# A minibinder against a cyclophilin-like domain

A lone tryptophan sits on a strand of our target, the cyclophilin-like domain-containing protein of Lactiplantibacillus fabifermentans, in a site that also offers tyrosines, acidic residues and loops of mixed polar and nonpolar character.

The target sequence is: MVAAKDLLMFVKAAVTTIEYDSYCNVIKVRMVMAMATITLKTGQAAYRIQMKSNALSQSFLRQLPEQLDLYVGEDTHYWGYLPNKLAVAQHQPLKGLPVPGLYYVPQLQTITIYYRKSTIFAPNDLYLLGEPLDQLEGLAVHANEVAITVGFKA

The helical, 64-residue minibinder starts as: MPELTPEAARKRARKARNIRRVVAQLIEQGKSREEIRQFFAPLLAGDPEGQEIFEELFAELMPQ

Backbone model:
Amino acid sequence: MVAAKDLLMFVKAAVTTIEYDSYCNVIKVRMVMAMATITLKTGQAAYRIQMKSNALSQSFLRQLPEQLDLYVGEDTHYWGYLPNKLAVAQHQPLKGLPVPGLYYVPQLQTITIYYRKSTIFAPNDLYLLGEPLDQLEGLAVHANEVAITVGFKA
Amino acid sequence: MPELTPEAARKRARKARNIRRVVAQLIEQGKSREEIRQFFAPLLAGDPEGQEIFEELFAELMPQ
Repeated sequence: MVAAKDLLMFVKAAVTTIEYDSYCNVIKVRMVMAMATITLKTGQAAYRIQMKSNALSQSFLRQLPEQLDLYVGEDTHYWGYLPNKLAVAQHQPLKGLPVPGLYYVPQLQTITIYYRKSTIFAPNDLYLLGEPLDQLEGLAVHANEVAITVGFKA
Repeated sequence: MPELTPEAARKRARKARNIRRVVAQLIEQGKSREEIRQFFAPLLAGDPEGQEIFEELFAELMPQ
């Protein structure tokens, strides 16, 4: 027998995808609910991130869209303050050297985007929010800072 | 550079706010002056403006 809570969670995953046949927003709603892919937009470029299917990543998604000012670190990543903190309880930080991806750093309340593999361990815990669908090395063309719009559409 | 355009000044002010917020988080966590400096060294490497901002804020927020 399936418990009511388990059935509700299953139905929520299957049913909370709401399709509206109005204007141009239908695709955005579907992308948010089914397989969350977000876009990091900088000026002329956009980079897609496949979000993890966990509560931490969902908590980040609920804050979108966001515009973040990020600053380069060690020629491997950009970091920037996230106004609303995320809860990391019961999640595990990255083990090993940072690889390209979108991360949350609870100690600093920052978003960190690694665009290049690092050769040193991060000084603080990195919680993976999403993995790149596009190569992120293009971010390296921005000097010491980049303004990024984080949202669901390119 | 002694003079900034209005746009550059606004960007610097936003950067200063963001650095201050991160410094405040580290202070709240009980990090020492040395630990905060060690954290920011790699974040600000190659960024003279960021380094200047950090030192001004650090002197204000954690006077010796």

Every verdict on binding here comes from a computed assessment of a predicted structure, and nothing is measured.

## 1. N18S

With N18S in helix 1, predicted binding is essentially unchanged, so the starting design remains the current lead. The start has no reliable placement on the target, whereas the mutant docks with Ser18 resting on target Tyr71 and hydrogen bonding to it. That contact brings no clear advantage.

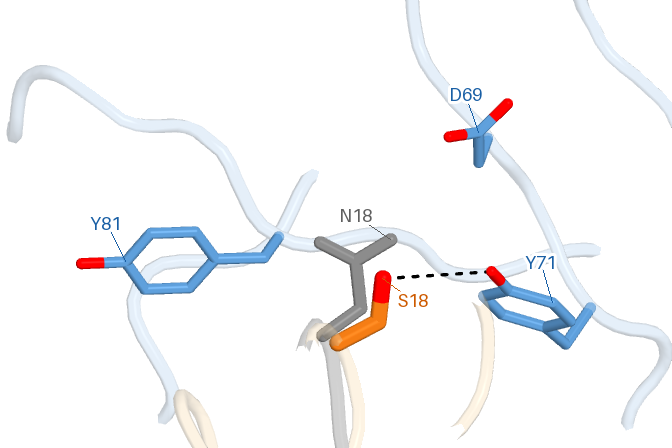
N18S is shown with the old side chain in gray, the new one in orange, and target Asp69, Tyr71 and Tyr81 in blue. Dashes in these pictures mark polar contacts in a single prediction; some don't hold up in repeat predictions, and the text doesn't count them.

## 2. N18Y

N18Y, at the same position, scores below the start and is dropped. Neither design docks convincingly, so contacts cannot explain the difference. Since serine is tolerated, the position may simply lack room for an aromatic ring.

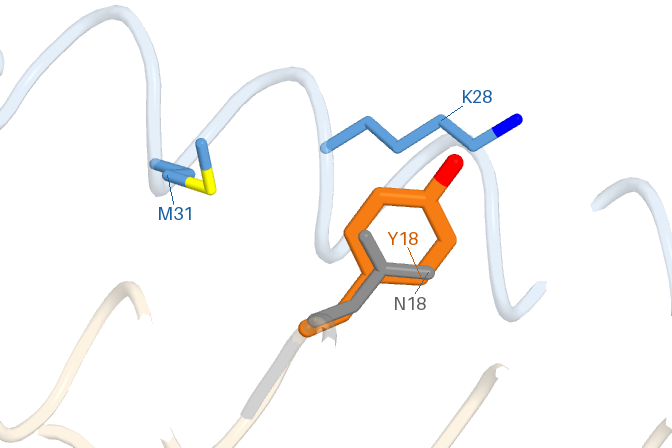
N18Y appears near target Lys28 and Met31, with the old binder laid onto the new pose.

## 3. P42Y

P42Y in helix 2 improves predicted binding and becomes the current lead. The binder now settles into a defined pose, with Tyr42 lying against target His77, Ile120, Ala122 and Pro123 and hydrogen bonding to Tyr114. Tyrosine plausibly suits this patch by offering a broad nonpolar face with a polar tip. Removing proline may also steady the helix.

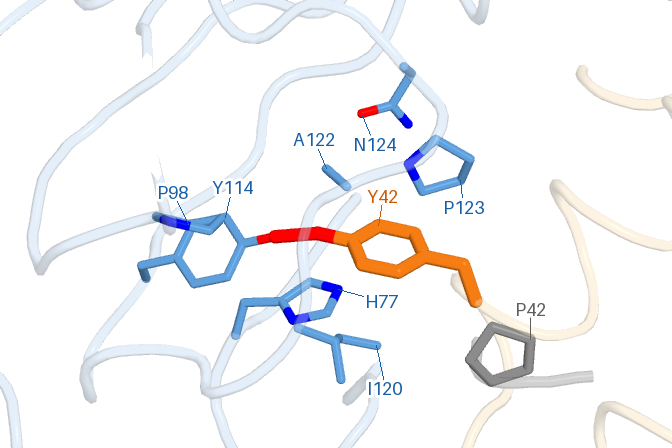
P42Y is shown among target His77, Tyr114, Ile120, Ala122 and Pro123.

## 4. R21Y and L44R

Combining R21Y in helix 1 with L44R in helix 2 sharply reduces predicted binding. In the lead, Arg21 leans on target Tyr81 and Leu44 grazes target Trp79, but the mutant cannot be placed reliably. Either the rigid ring at 21 or the new charge at 44 could be responsible.

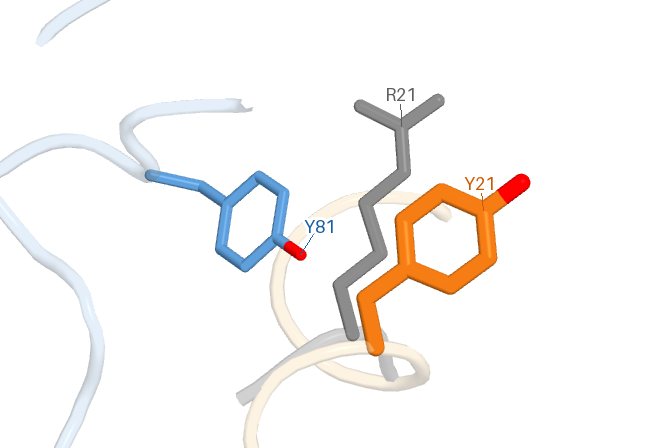
R21Y appears beside target Tyr81, with the mutant laid onto the earlier design's pose.

## 5. K11Y and R14N

The helix 1 pair K11Y and R14N is far less likely to bind, by the model. The lead sets Lys11 against target Glu145 and forms a salt bridge from Arg14 to target Asp69, while the mutant has no dependable pose. Removing two positive charges that face acidic residues is a reasonable explanation, though their effects cannot be separated.

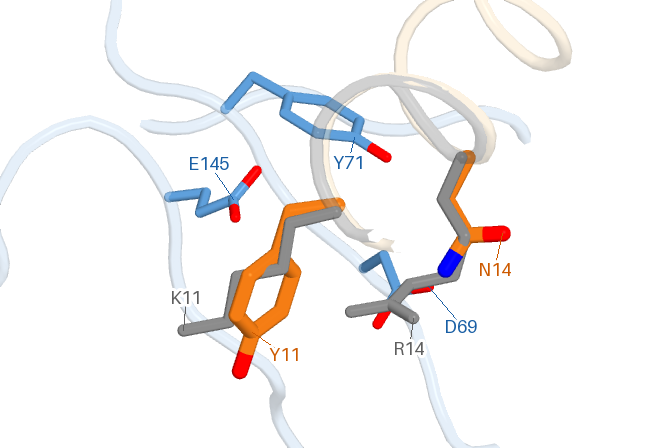
K11Y and R14N are drawn with target Asp69, Tyr71 and Glu145.

## 6. Q29W

Q29W in helix 1 scores far below the current lead. Binder Gln29 hydrogen bonds to the backbone of target Gln107, and with tryptophan the docking becomes uncertain. A bulky indole probably cannot approach this loop as a slender, flexible amide does.

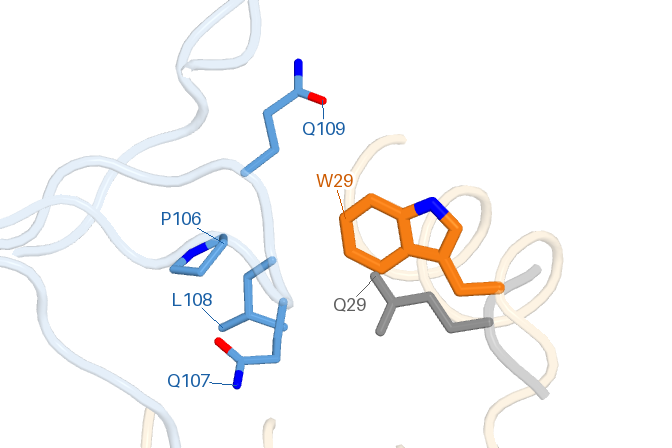
Q29W is shown with target Pro106, Gln107, Leu108 and Gln109.

## 7. L26I

L26I in helix 1 scores about level with the lead and is not kept. Both side chains rest against target Leu108, which suggests that this hydrophobic contact tolerates some variation in shape.

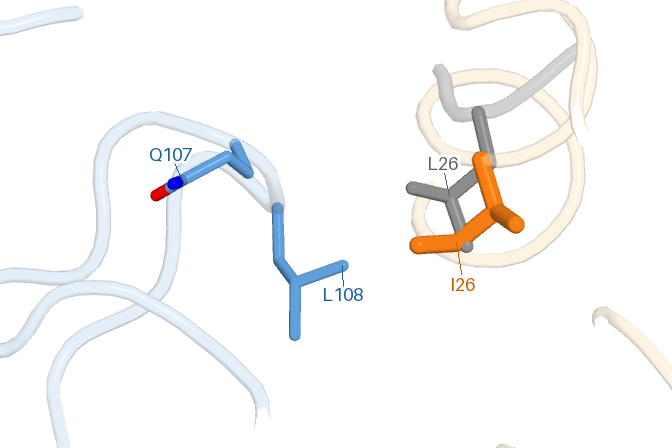
L26I appears beside target Gln107 and Leu108.

## 8. K11E and K15W

Together, K11E and K15W in helix 1 underperform badly in silico. The lead's Lys11 touches target Glu145 and its Lys15 lies along target Tyr71, whereas the mutant finds no settled position. Glutamate may repel Glu145, tryptophan may crowd Tyr71, or both.

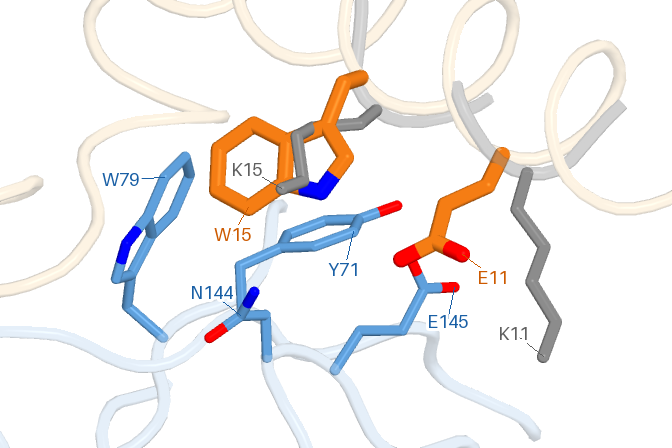
K15W and K11E are drawn with target Tyr71, Trp79, Asn144 and Glu145, the mutant laid onto the earlier design's pose.

## 9. R14H and L43I

With R14H in helix 1 and L43I in helix 2, predicted binding falls steeply. In the lead, Arg14 pairs with target Asp69, while Leu43 contacts target Trp79 and Leu108 and hydrogen bonds to Trp79 through its backbone. The mutant alters contacts on both helices and no longer docks reliably, so this result alone cannot apportion the loss.

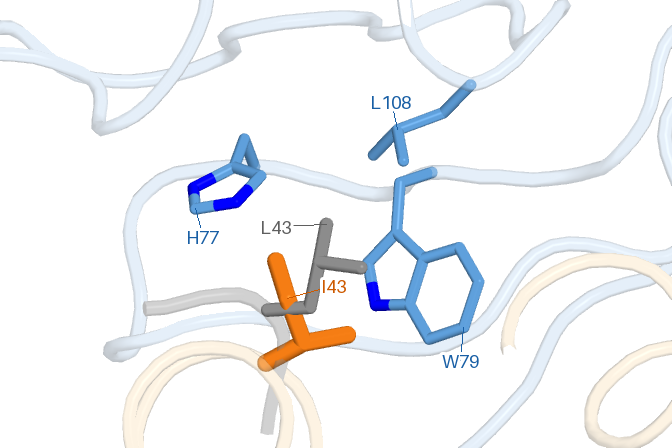
L43I is shown with target His77, Trp79 and Leu108.

## 10. L43I

L43I alone scores below the lead, though less severely than the pair. It is enough to unsettle the pose in which binder Leu43 meets target Trp79 and Leu108. Isoleucine branches close to the backbone, which may hinder the main-chain hydrogen bond to Trp79. The comparison also suggests that R14H adds a cost of its own.

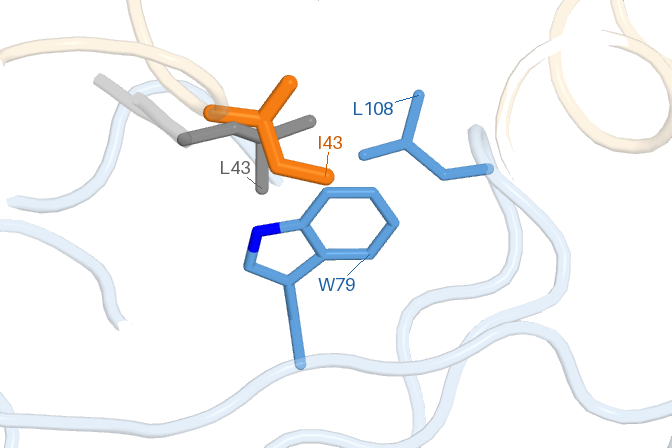
L43I appears with target Trp79 and Leu108.

## 11. Q38R

Q38R in helix 2 outperforms the lead in silico and is carried forward with P42Y. Binder Gln38 touches target Pro123, but Arg38 makes no persistent contact. Elsewhere, binder Gln29 gains packing against target Gln107. The local contacts do not explain the gain, which may be indirect.

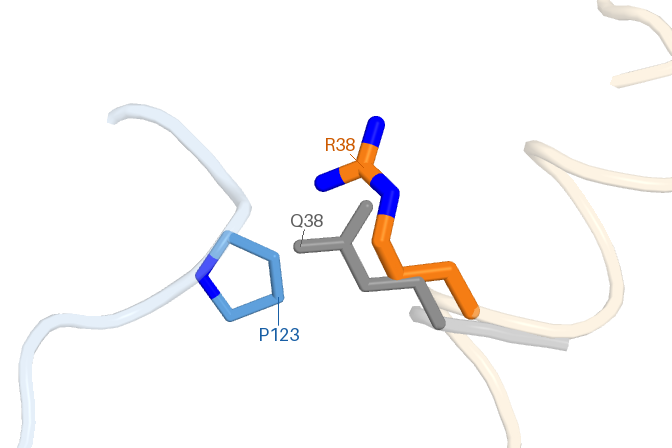
Q38R is shown near target Pro123.

## 12. R21S and Y42I

R21S in helix 1 and Y42I in helix 2 leave the binder far less likely to bind, by the model. The lead's Arg21 covers target Tyr81, and its Tyr42 spans the target patch from His77 to Pro123. The mutant has no trustworthy pose, perhaps because the shorter side chains cannot reach these surfaces.

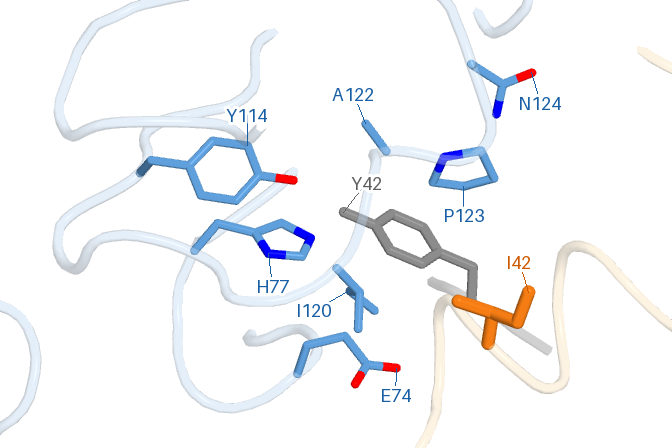
Y42I is drawn among target Glu74, His77, Tyr114, Ile120, Ala122 and Pro123.

## 13. Y42S and A45V

Pairing Y42S with the loop substitution A45V greatly reduces predicted binding. Ser42 trades the tyrosine's contacts for a hydrogen bond to target Glu74, and Val45 loses alanine's glancing touch on that residue. Binder Phe39 and Leu43 also stop packing against target Asn124 and Leu108, respectively. A new salt bridge from binder Lys11 to target Glu145 apparently cannot repay the lost packing.

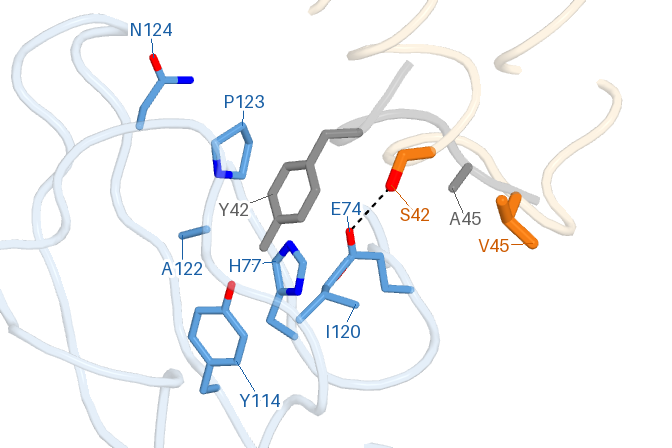
Y42S and A45V appear with target Glu74, His77, Tyr114, Pro123 and Asn124.

## 14. F39Q and L43Q

The helix 2 pair F39Q and L43Q scores far above the lead, and both substitutions are kept. Where Phe39 lies against target Gln107, Leu108, Pro123 and Asn124, Gln39 retains Leu108 and hydrogen bonds to Asn124. Gln43 preserves leucine's packing and backbone hydrogen bond with target Trp79 but lets go of Leu108.

The wider interface adjusts too. Binder Lys11 gains a salt bridge to target Glu145, binder Asn18 bonds to the backbone of target Tyr81, and binder Leu44 closes onto Trp79. Meanwhile, binder Tyr42 leaves target His77, Ile120 and Ala122. Glutamine may suit this partly polar surface by combining packing with hydrogen bonding, but neither substitution can be credited alone.

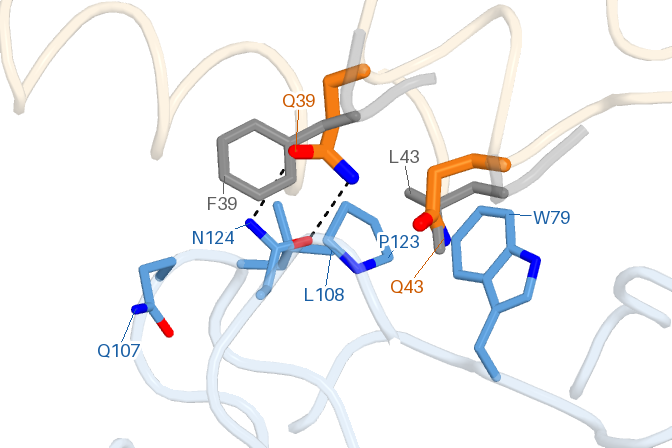
F39Q and L43Q are shown with target Trp79, Gln107, Leu108, Pro123 and Asn124.

## 15. Q39F and Y42K

The reversion Q39F, combined with Y42K, falls far below the current lead in silico. The lead has Gln39 on target Leu108 and Asn124 and Tyr42 on target Pro123, while the mutant's placement is uncertain. Earlier leads dock with Phe39, which casts some suspicion on lysine, but both changes may contribute.

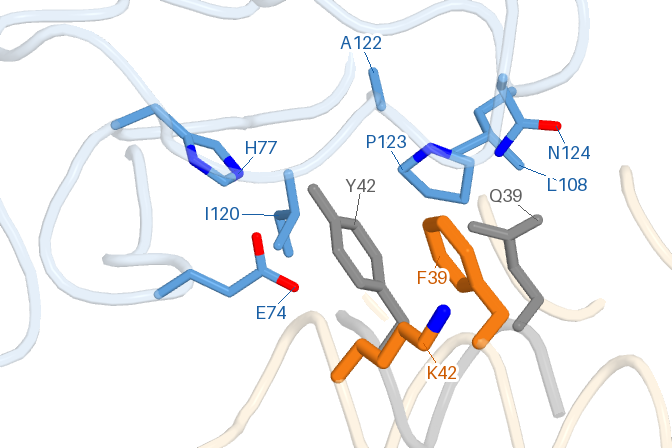
Q39F and Y42K are drawn with target Glu74, His77, Leu108, Pro123 and Asn124.

## 16. Y42N

Y42N by itself reduces predicted binding. Binder Tyr42 rests on target Pro123, whereas Asn42 finds no lasting partner. Aromatic rings pack well against proline, so the tyrosine seems useful even with its smaller footprint.

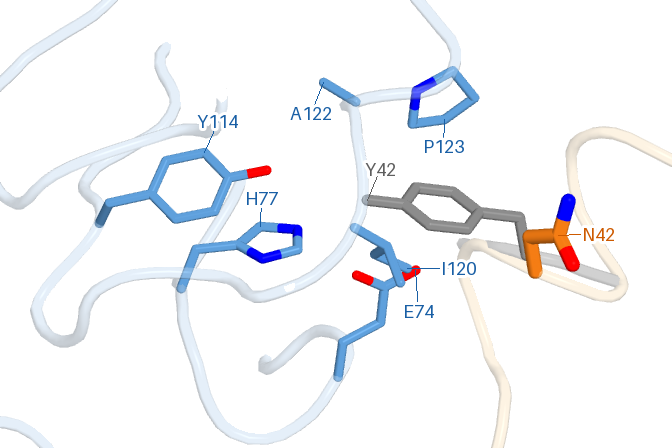
Y42N appears among target Glu74, His77, Tyr114, Ile120, Ala122 and Pro123.

## 17. K11R and Q39R

With K11R in helix 1 and Q39R in helix 2, the mutant is much less likely to bind, by the model. Arg11 reproduces lysine's contacts with target Glu145. Arg39 still hydrogen bonds to target Asn124 but loses Leu108, and binder Asn18 swaps its bond to the backbone of target Tyr81 for one to Tyr71. These changes point toward position 39 without isolating it.

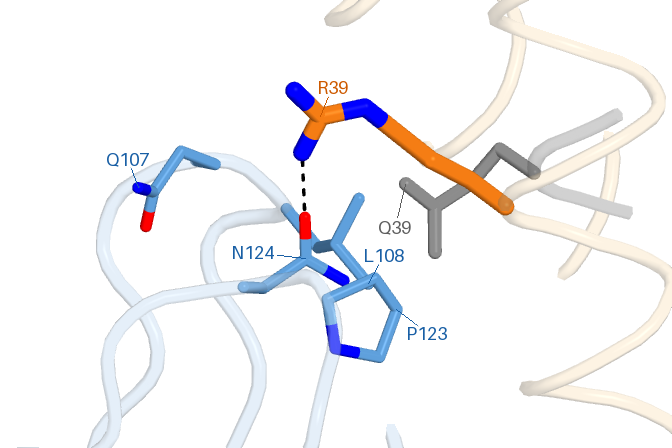
Q39R is shown with target Gln107, Leu108, Pro123 and Asn124.

## 18. R14K and R21K

R14K and R21K in helix 1 leave predicted binding about the same, and the lead stands. Lys21 keeps arginine's contact with target Tyr81, but Lys14 gives up the salt bridge to target Asp69, only brushing it and Tyr71. Binder Lys11 loses its salt bridge as well. New hydrogen bonds may compensate, from the backbone of binder Lys15 to Tyr71 and from binder Asn18 to the Asp69 backbone.

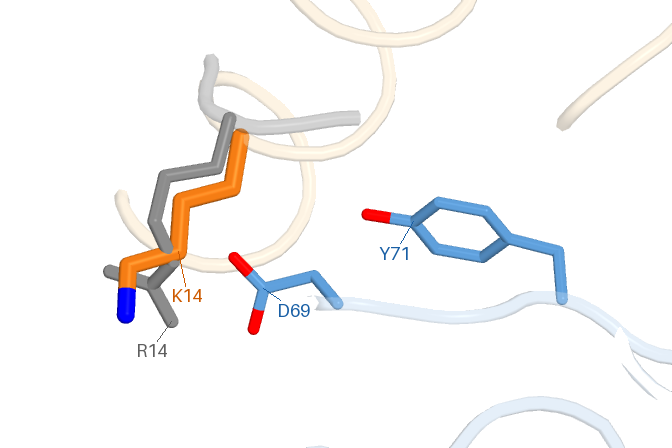
R14K appears beside target Asp69 and Tyr71.

## 19. Q25V and L26M

Q25V and L26M in helix 1 improve predicted binding, and the mutant takes the lead. Val25 gives up glutamine's hydrogen bond to target Gln109 but packs against both Gln109 and Leu108, while Met26 maintains leucine's contact with Leu108. Binder Val22 now reaches target Thr110, and the Lys15 and Asn18 hydrogen bonds seen in the previous mutant reappear.

Binder Lys11 loses its salt bridge, and binder Gln29 its bond to the backbone of target Gln107. Broader nonpolar packing around Leu108 may outweigh those losses, though each substitution's share is unknown.

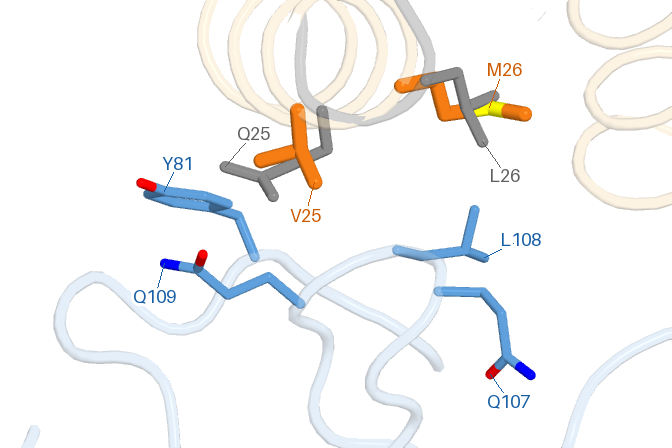
Q25V and L26M are drawn with target Tyr81, Gln107, Leu108 and Gln109.

## What this target wants

The best design carries Q25V, L26M, Q38R, F39Q, P42Y and L43Q. Its interface is confidently predicted, and it scores far above the start.

Its sequence is: MPELTPEAARKRARKARNIRRVVAVMIEQGKSREEIRRQFAYQLAGDPEGQEIFEELFAELMPQ

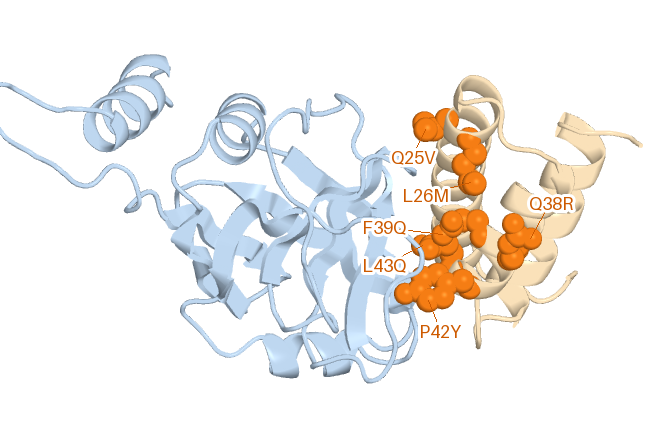
The whole complex shows the target in pale blue and the binder in pale orange, with side chains that differ from the start as orange spheres.

On helix 1, the predictions favor nonpolar side chains at 22, 25 and 26 around target Leu108. Polar residues flank this cluster: Asn18 bonds to the target backbone at Asp69 and Tyr81, and Gln29 to the backbone at Pro106. Long basic side chains at 15 and 21 lie against target Tyr71 and Tyr81. Positive charge at 11 and 14 looks worth keeping, although the individual salt bridges appear dispensable.

On helix 2, they favor tyrosine at 42 against target Pro123 and Glu74, and the glutamine pair at 39 and 43, which engages target Asn124, Leu108 and Trp79. Binder Leu44 adds packing on the tryptophan, and arginine is preferred to glutamine at 38 without an evident contact.

The predictions disfavor bulky aromatics at 18 and 29, isoleucine at 43, and giving up the ring at 42. Arginine at 39 and removal of the basic side chains at 11, 14, 15 and 21 also look risky, though that evidence comes only from paired substitutions.